# An antibody Fv against a DWNN domain-containing protein

The target is a DWNN domain-containing protein from Bilateria: MSCVHYKFSSKLNYDTVTFDGLHISLCDLKRQIMAREKLKAADCDLQITNAQTKEEYTDDNALIPKNSSVIVRRIPIGGVKATSKTYVIVQFCISC

Our starting Fv, numbered sequentially along each chain: VH: EVQLVESGGGLVQPGGSLRLSCAASGFTYSNYRDNWVRQAPGKGLEWVGFIENSTFISTTEYSTSVKGRFTISRDNSKNTLYLQMNSLRAEDTAVYYCARNIDEDHRQFWGQGTLVTVSS VL: DIQMTQSPSSLSASVGDRVTITCRASSSVEDVHWYQQKPGKAPKLLIYDTSNLQSGVPSRFSGSGSGTDYTLTISSLQPEDFATYYCQQWDIDKLTFGQGTKLEIK

Computed backbone of the complex, before any changes:
Amino acid sequence: MSCVHYKFSSKLNYDTVTFDGLHISLCDLKRQIMAREKLKAADCDLQITNAQTKEEYTDDNALIPKNSSVIVRRIPIGGVKATSKTYVIVQFCISC
Amino acid sequence: EVQLVESGGGLVQPGGSLRLSCAASGFTYSNYRDNWVRQAPGKGLEWVGFIENSTFISTTEYSTSVKGRFTISRDNSKNTLYLQMNSLRAEDTAVYYCARNIDEDHRQFWGQGTLVTVSS
Amino acid sequence: DIQMTQSPSSLSASVGDRVTITCRASSSVEDVHWYQQKPGKAPKLLIYDTSNLQSGVPSRFSGSGSGTDYTLTISSLQPEDFATYYCQQWDIDKLTFGQGTKLEIK
Repeated sequence: MSCVHYKFSSKLNYDTVTFDGLHISLCDLKRQIMAREKLKAADCDLQITNAQTKEEYTDDNALIPKNSSVIVRRIPIGGVKATSKTYVIVQFCISC
Repeated sequence: EVQLVESGGGLVQPGGSLRLSCAASGFTYSNYRDNWVRQAPGKGLEWVGFIENSTFISTTEYSTSVKGRFTISRDNSKNTLYLQMNSLRAEDTAVYYCARNIDEDHRQFWGQGTLVTVSS
Repeated sequence: DIQMTQSPSSLSASVGDRVTITCRASSSVEDVHWYQQKPGKAPKLLIYDTSNLQSGVPSRFSGSGSGTDYTLTISSLQPEDFATYYCQQWDIDKLTFGQGTKLEIK
């Protein structure tokens, strides 16, 4: 079992996502974090940053090596209350 | 009793250097973030930087106003946080606080502050 | 870096008044924290994660907001509440304070 460690930027403690293989895709990492944190793709997206390099992962197909530590930031969908659906954004996060 | 005590402030000329210390006592937590926050006379709070240790990684970050000039370090054997300030400028004149964030409940502890004056 | 802008910059109010202070972020943030500072003292955390009262903070203090707009409310102002108030955010690994709101007795 391989793992990636994550925390939200305002927290001090890391939590862990586990997976098989040497890498996890950004899309799968986001999906697993949302599931563990009980966040809904309709309400937010996640910004994922490498904790060591401070560089943001922006490609949903980017591969994140096992044992990486990342900082997670929630991004409200569209910066607006979810009274209107943004199907492309929501489907993009879900369809990974 | 949990306590943070800053020391090392004083008068220094522009271009000079100074090292501030923050002695911590009464803490039993393994994960924490130690911040330096400054306040110029009559002005608001400005974050200077932090050093954070967790089980997996230790990181530092600095505000853009001090990056490259200031260095935050920690001596765990002395339970002491340091701020090394180089290339000091008049705008660095402030009371410097250390503050420690610990995990649960976002509990936060502040020192009393130490004054740094940068003047000719 | 995210800029935090507080309104108003200063405010005069009477004991018993309801007071609202606002904080606007230049881009969306996860949460905002609120601090109280009295002259000659270190700041004191009042509210963390937008709406959670720190231990020992009276229930007349409350916080709310999301995205870019956040508020601190004091429901019935007391003499000990005259102070300067700061909002703060943690974005990724950076912390930013608002410029402060000075609350004075009328």

All structures and binding effects here are computed, not measured, and could be mistaken.

## 1. Heavy-chain 102 and light-chain 91

Following heavy-chain I to P at position 102 and light-chain D to P at position 91, the complex is predicted to be less stable. I102 only grazes target L12, but D91 forms a salt bridge with target R73, which proline cannot do. The mutant cannot be placed reliably, so the starting design remains our template, the best so far.

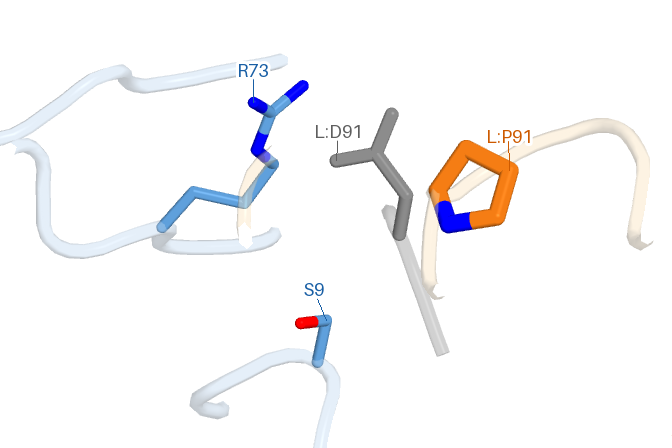
Light-chain D to P at position 91 near S9 and R73, with the old side chain gray, the new orange and target residues blue. These views use one predicted model apiece and draw its polar contacts as dashes; the text follows the consensus of the predictions, so the two can differ.

## 2. Heavy-chain 56 and 57

Next come heavy-chain F to P at position 56 and I to L at position 57, and the result is a tighter predicted binder than the template. In CDR-H2, proline keeps phenylalanine's packing against target H5 and Y14, perhaps also stiffening the loop. Leucine keeps target A51 and Q52 and adds S69. We carry both forward.

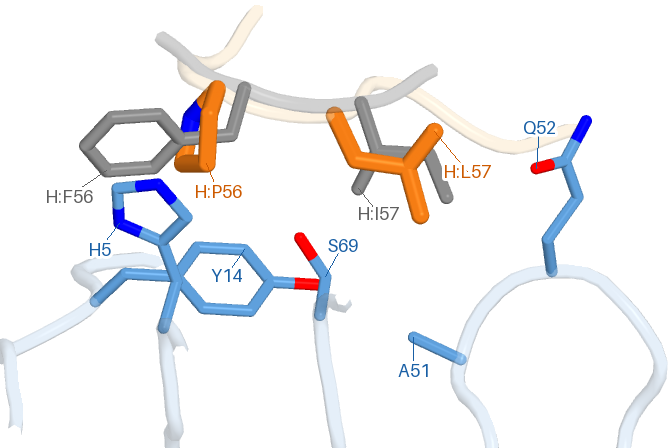
Heavy-chain F to P at position 56 and I to L at position 57, with target H5, Y14, A51, Q52 and S69.

## 3. Heavy-chain 56 and 57

Given heavy-chain P to D at position 56 and L to F at position 57, the model expects diminished binding. Aspartate leaves target H5 and Y14, and phenylalanine holds only Q52. The binder shifts, breaking the salt bridge from heavy-chain E52 to target K7. Charge or bulk may suit this patch poorly.

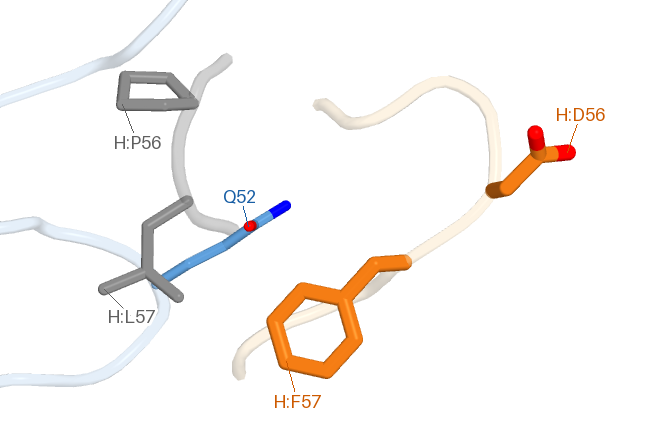
Heavy-chain P to D at position 56 and L to F at position 57 near target Q52, with the old binder overlaid on the new pose.

## 4. Heavy-chain 54 and 104

Following heavy-chain S to T at position 54 and E to D at position 104, the modelled complex is more stable. Threonine packs against target L12, which serine only brushed. In CDR-H3, glutamate had no lasting contact, whereas the shorter aspartate lies against target K11 and N13 and hydrogen-bonds to the backbone of L12 and N13. Although heavy-chain D103 gives up contacts with that loop, both replacements join the template.

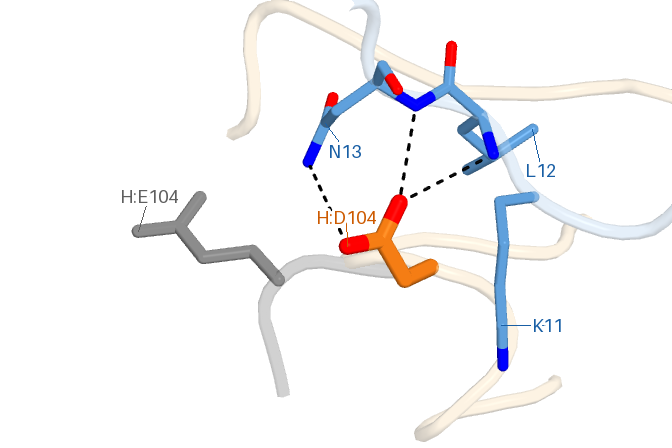
Heavy-chain E to D at position 104 with target K11, L12 and N13, the old binder overlaid on the new pose.

## 5. Heavy-chain 33 and 56

With heavy-chain R to F at position 33 and P to A at position 56, we get a far looser predicted binder. R33, in CDR-H1, hydrogen-bonds to the target's K11 backbone and rests on L12. Phenylalanine cannot make that bond, and alanine offers target H5 and Y14 less surface. No trustworthy pose emerges, so either could be responsible.

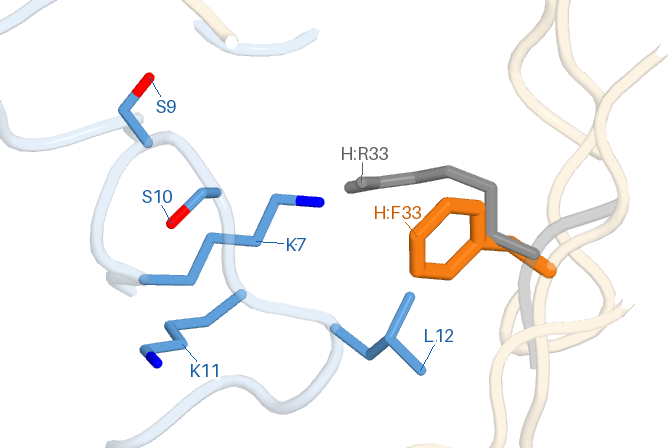
Heavy-chain R to F at position 33 near target K7 and S9 through L12, with the mutant overlaid on the template's pose.

## 6. Heavy-chain 105 and 108

Given heavy-chain D to N at position 105 and Q to E at position 108, we expect improved binding. Unlike aspartate, asparagine hydrogen-bonds to the target's S10 backbone, and heavy-chain R33 now does too. Position 108 makes no steady contact either way. We keep both without knowing their separate contributions.

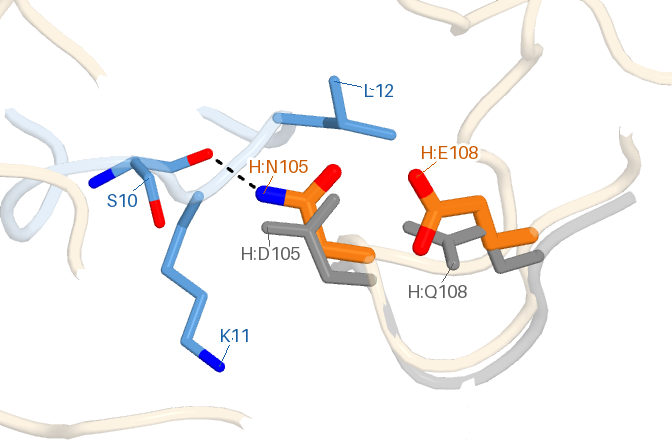
Heavy-chain D to N at position 105 and Q to E at position 108, with target S10, K11 and L12.

## 7. Heavy-chain 104

Following heavy-chain D to Y at position 104, the computed complex is less stable. Aspartate's packing and backbone hydrogen bonds along target K11 to N13 disappear, and tyrosine finds no substitute. This loop seems to prefer a small hydrogen-bond acceptor.

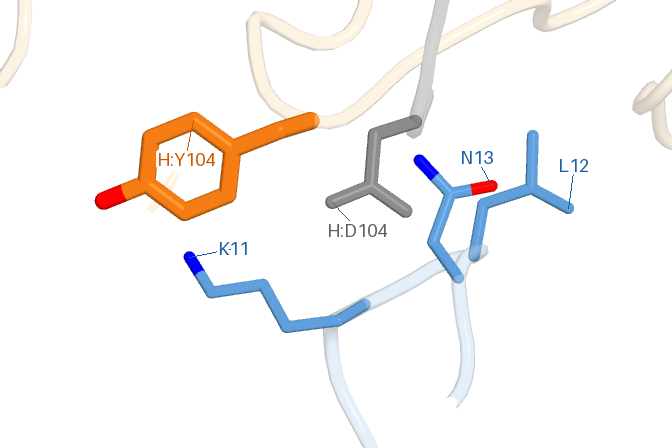
Heavy-chain D to Y at position 104, with target K11, L12 and N13.

## 8. Heavy-chain 56 and light-chain 90

Now take heavy-chain P to Q at position 56 with light-chain W to T at position 90: predicted binding is much looser. Glutamine keeps target H5 and Y14 and even hydrogen-bonds to S69. But threonine hardly reaches target S10, which tryptophan covered, and heavy-chain R33 and T54 slip off target L12. The new bond apparently cannot repay the lost packing.

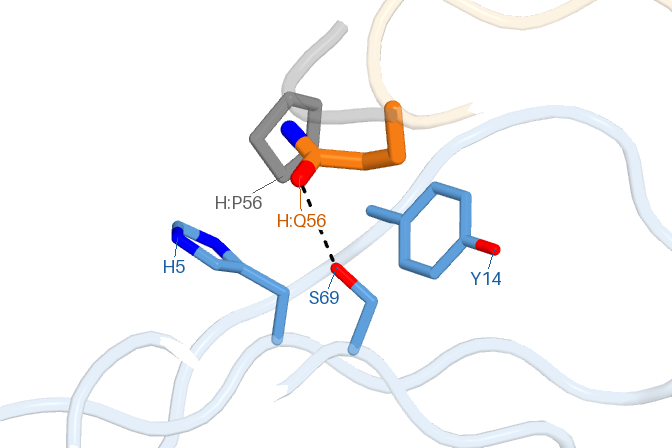
Heavy-chain P to Q at position 56, with target H5, Y14 and S69.

## 9. Heavy-chain 105

Given heavy-chain N to I at position 105, the model expects essentially unaltered binding. Isoleucine loses the hydrogen bond to the target's S10 backbone and makes no steady contact, so that bond probably matters little. The template keeps asparagine.

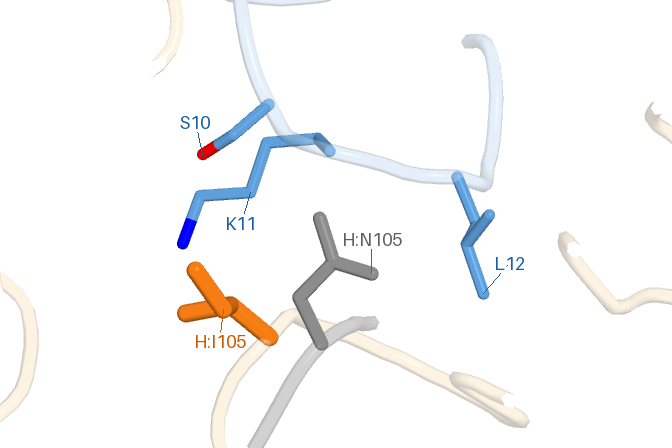
Heavy-chain N to I at position 105, with target S10, K11 and L12.

## 10. Heavy-chain 33 and 103

Following heavy-chain R to L at position 33 and D to R at position 103, the predicted complex is far less stable, with no dependable pose. Leucine cannot supply arginine's bonds to the target's S10 and K11 backbone. D103 merely skims target L12, but arginine there brings positive charge toward a loop containing K11. Either change may hurt.

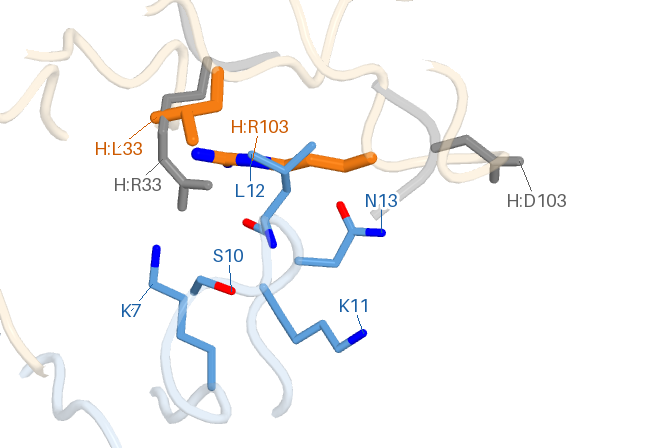
Heavy-chain R to L at position 33 and D to R at position 103 near target K7 and S10 through N13, overlaid on the template's pose.

## 11. Heavy-chain 52 and 104

Here we evaluate heavy-chain E to D at position 52 and D to K at position 104, and the mutant is predicted to bind about as tightly as the template. Aspartate loses the salt bridge to target K7, and lysine abandons the K11 to N13 loop. New contacts may compensate: heavy-chain D103 with target L12, light-chain W90 with S9, and light-chain D91 packing against R73. The template stays.

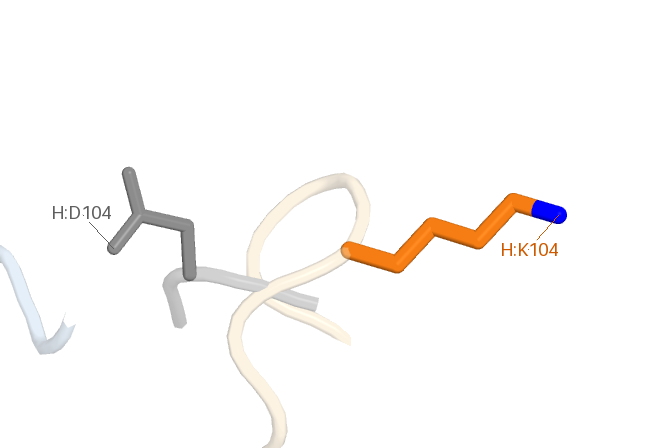
Heavy-chain D to K at position 104, the old binder overlaid on the new pose, with no target residue near enough to draw.

## 12. Heavy-chain 104

Given heavy-chain D to H at position 104, expected binding is diminished. Like tyrosine, histidine keeps none of aspartate's hold on target K11, L12 and N13. Being able to hydrogen-bond seems insufficient without the matching shape.

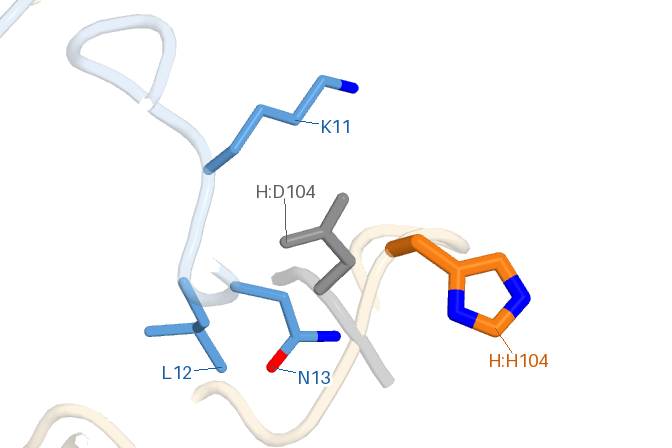
Heavy-chain D to H at position 104, with target K11, L12 and N13.

## 13. Heavy-chain 33

Following heavy-chain R to K at position 33, the modelled complex is about equally stable. Lysine loses the backbone bonds to target S10 and K11 and only grazes L12, but also avoids arginine's close approach to the like-charged target K7. Those effects may cancel. We retain arginine.

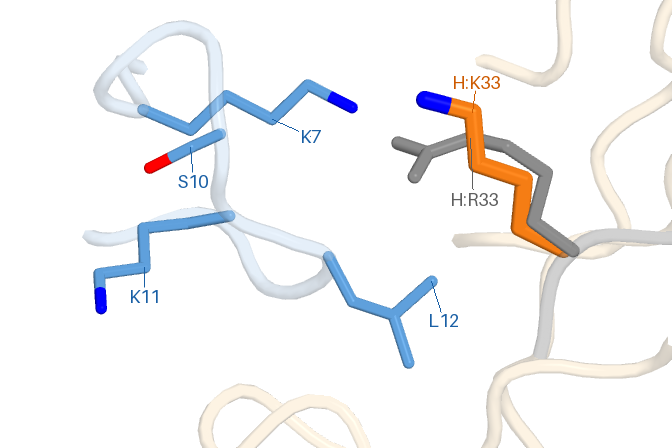
Heavy-chain R to K at position 33, with target K7, S10, K11 and L12.

## 14. Heavy-chain 32 and 56

This mutant carries heavy-chain Y to F at position 32 and P to L at position 56, and it is a much looser predicted binder. Either ring at 32 just brushes target L12, and leucine still meets H5 and Y14, while heavy-chain T54 moves from target L12 to Y14. These modest differences do not explain so large a loss.

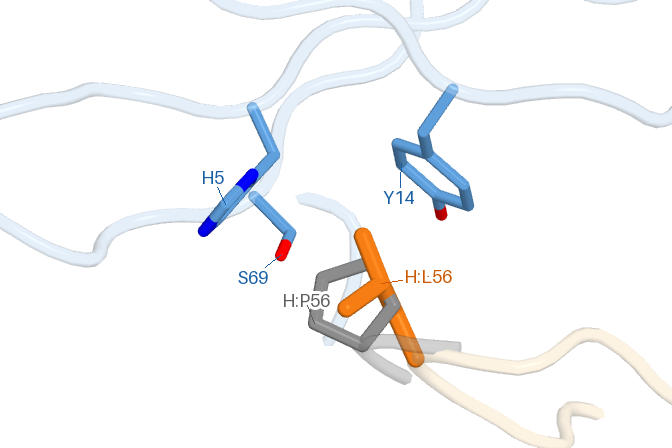
Heavy-chain P to L at position 56, with target H5, Y14 and S69.

## 15. Heavy-chain 104 and light-chain 28

Given heavy-chain D to Y at position 104 and light-chain S to K at position 28, the model expects diminished binding. Tyrosine again lets go of target K11 to N13. Lysine, in CDR-L1, simply keeps serine's backbone hydrogen bond to target R73. Since tyrosine alone was unfavorable, it is the likelier cause.

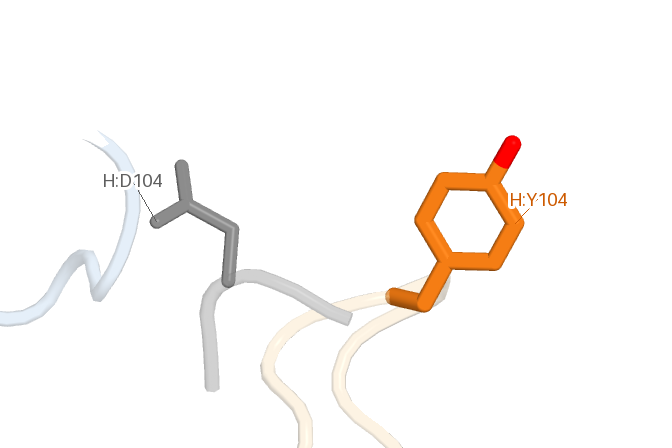
Heavy-chain D to Y at position 104, the old binder overlaid on the new pose, with no target residue within drawing range.

## 16. Heavy-chain 56 and 105

Following heavy-chain P to F at position 56 and N to D at position 105, both returns to starting residues, the computed complex is far less stable. Phenylalanine spreads across target Y6, K7, Y14, A51 and S69 to I71, but the binder shifts. Aspartate loses target S10, and heavy-chain R33 loses S10 through L12. More local contact need not help the whole interface.

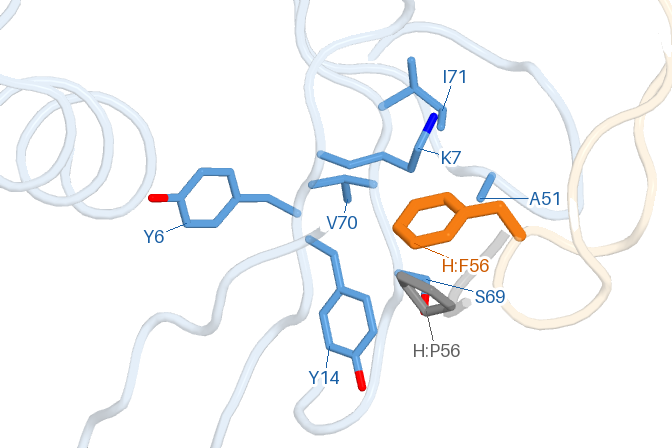
Heavy-chain P to F at position 56 with target Y6, K7, Y14, A51 and S69 through I71, the old binder overlaid on the new pose.

## 17. Light-chain 28

With light-chain S to Y at position 28, we get a tighter predicted binder. Tyrosine preserves the backbone bond to target R73, packs along R73, R74, I75 and P76, and hydrogen-bonds to the R74 backbone. A broad ring with a polar tip seems well suited to this strand. We keep it.

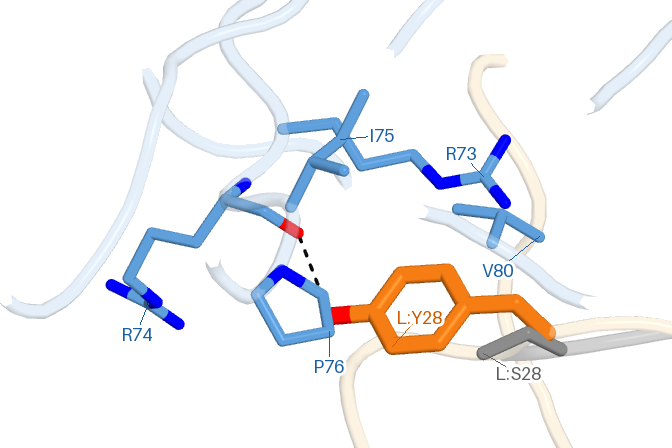
Light-chain S to Y at position 28, with target R73 through P76 and V80.

## What the target wants

That mutant is our best design, predicted to bind far better than the start: VH: EVQLVESGGGLVQPGGSLRLSCAASGFTYSNYRDNWVRQAPGKGLEWVGFIENTTPLSTTEYSTSVKGRFTISRDNSKNTLYLQMNSLRAEDTAVYYCARNIDDNHREFWGQGTLVTVSS VL: DIQMTQSPSSLSASVGDRVTITCRASSYVEDVHWYQQKPGKAPKLLIYDTSNLQSGVPSRFSGSGSGTDYTLTISSLQPEDFATYYCQQWDIDKLTFGQGTKLEIK

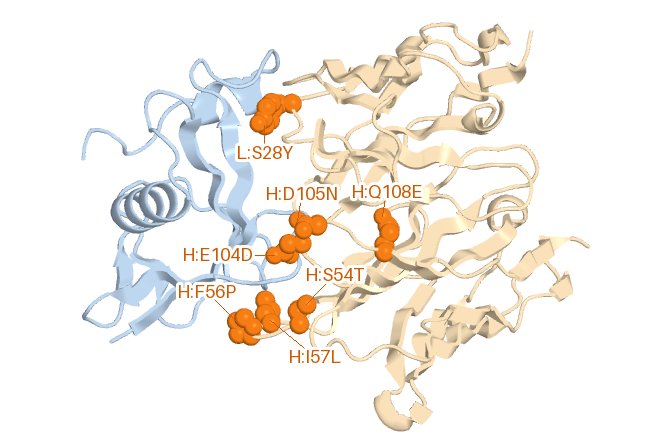
The final complex, with the target pale blue, the binder pale orange and side chains that differ from the start as orange spheres.

Along the target's S10 to N13 loop, the predictions favor backbone hydrogen bonds and close packing. Heavy-chain D104 supplies both, supported by heavy-chain N31, R33 and T54 and light-chain W90. Lysine is tolerated at heavy-chain 33, as is isoleucine at 105.

Against target H5 and Y14, they favor compact heavy-chain P56, with L57 covering A51, Q52 and S69. Along target R73 to P76, they favor light-chain Y28, the one gain traced to a single replacement.

The target's basic residues meet acids in the final model: K7 and K54 pair with heavy-chain E52 and E61, K11 with light-chain D49, R73 with light-chain D91, and R74 with light-chain E30 and D31.

The predictions argue against aromatic rings at heavy-chain 104. Less firmly, because these changes came in pairs, they also discourage replacing heavy-chain P56, making heavy-chain 33 hydrophobic, shrinking light-chain W90, or putting proline at heavy-chain 102 or light-chain 91.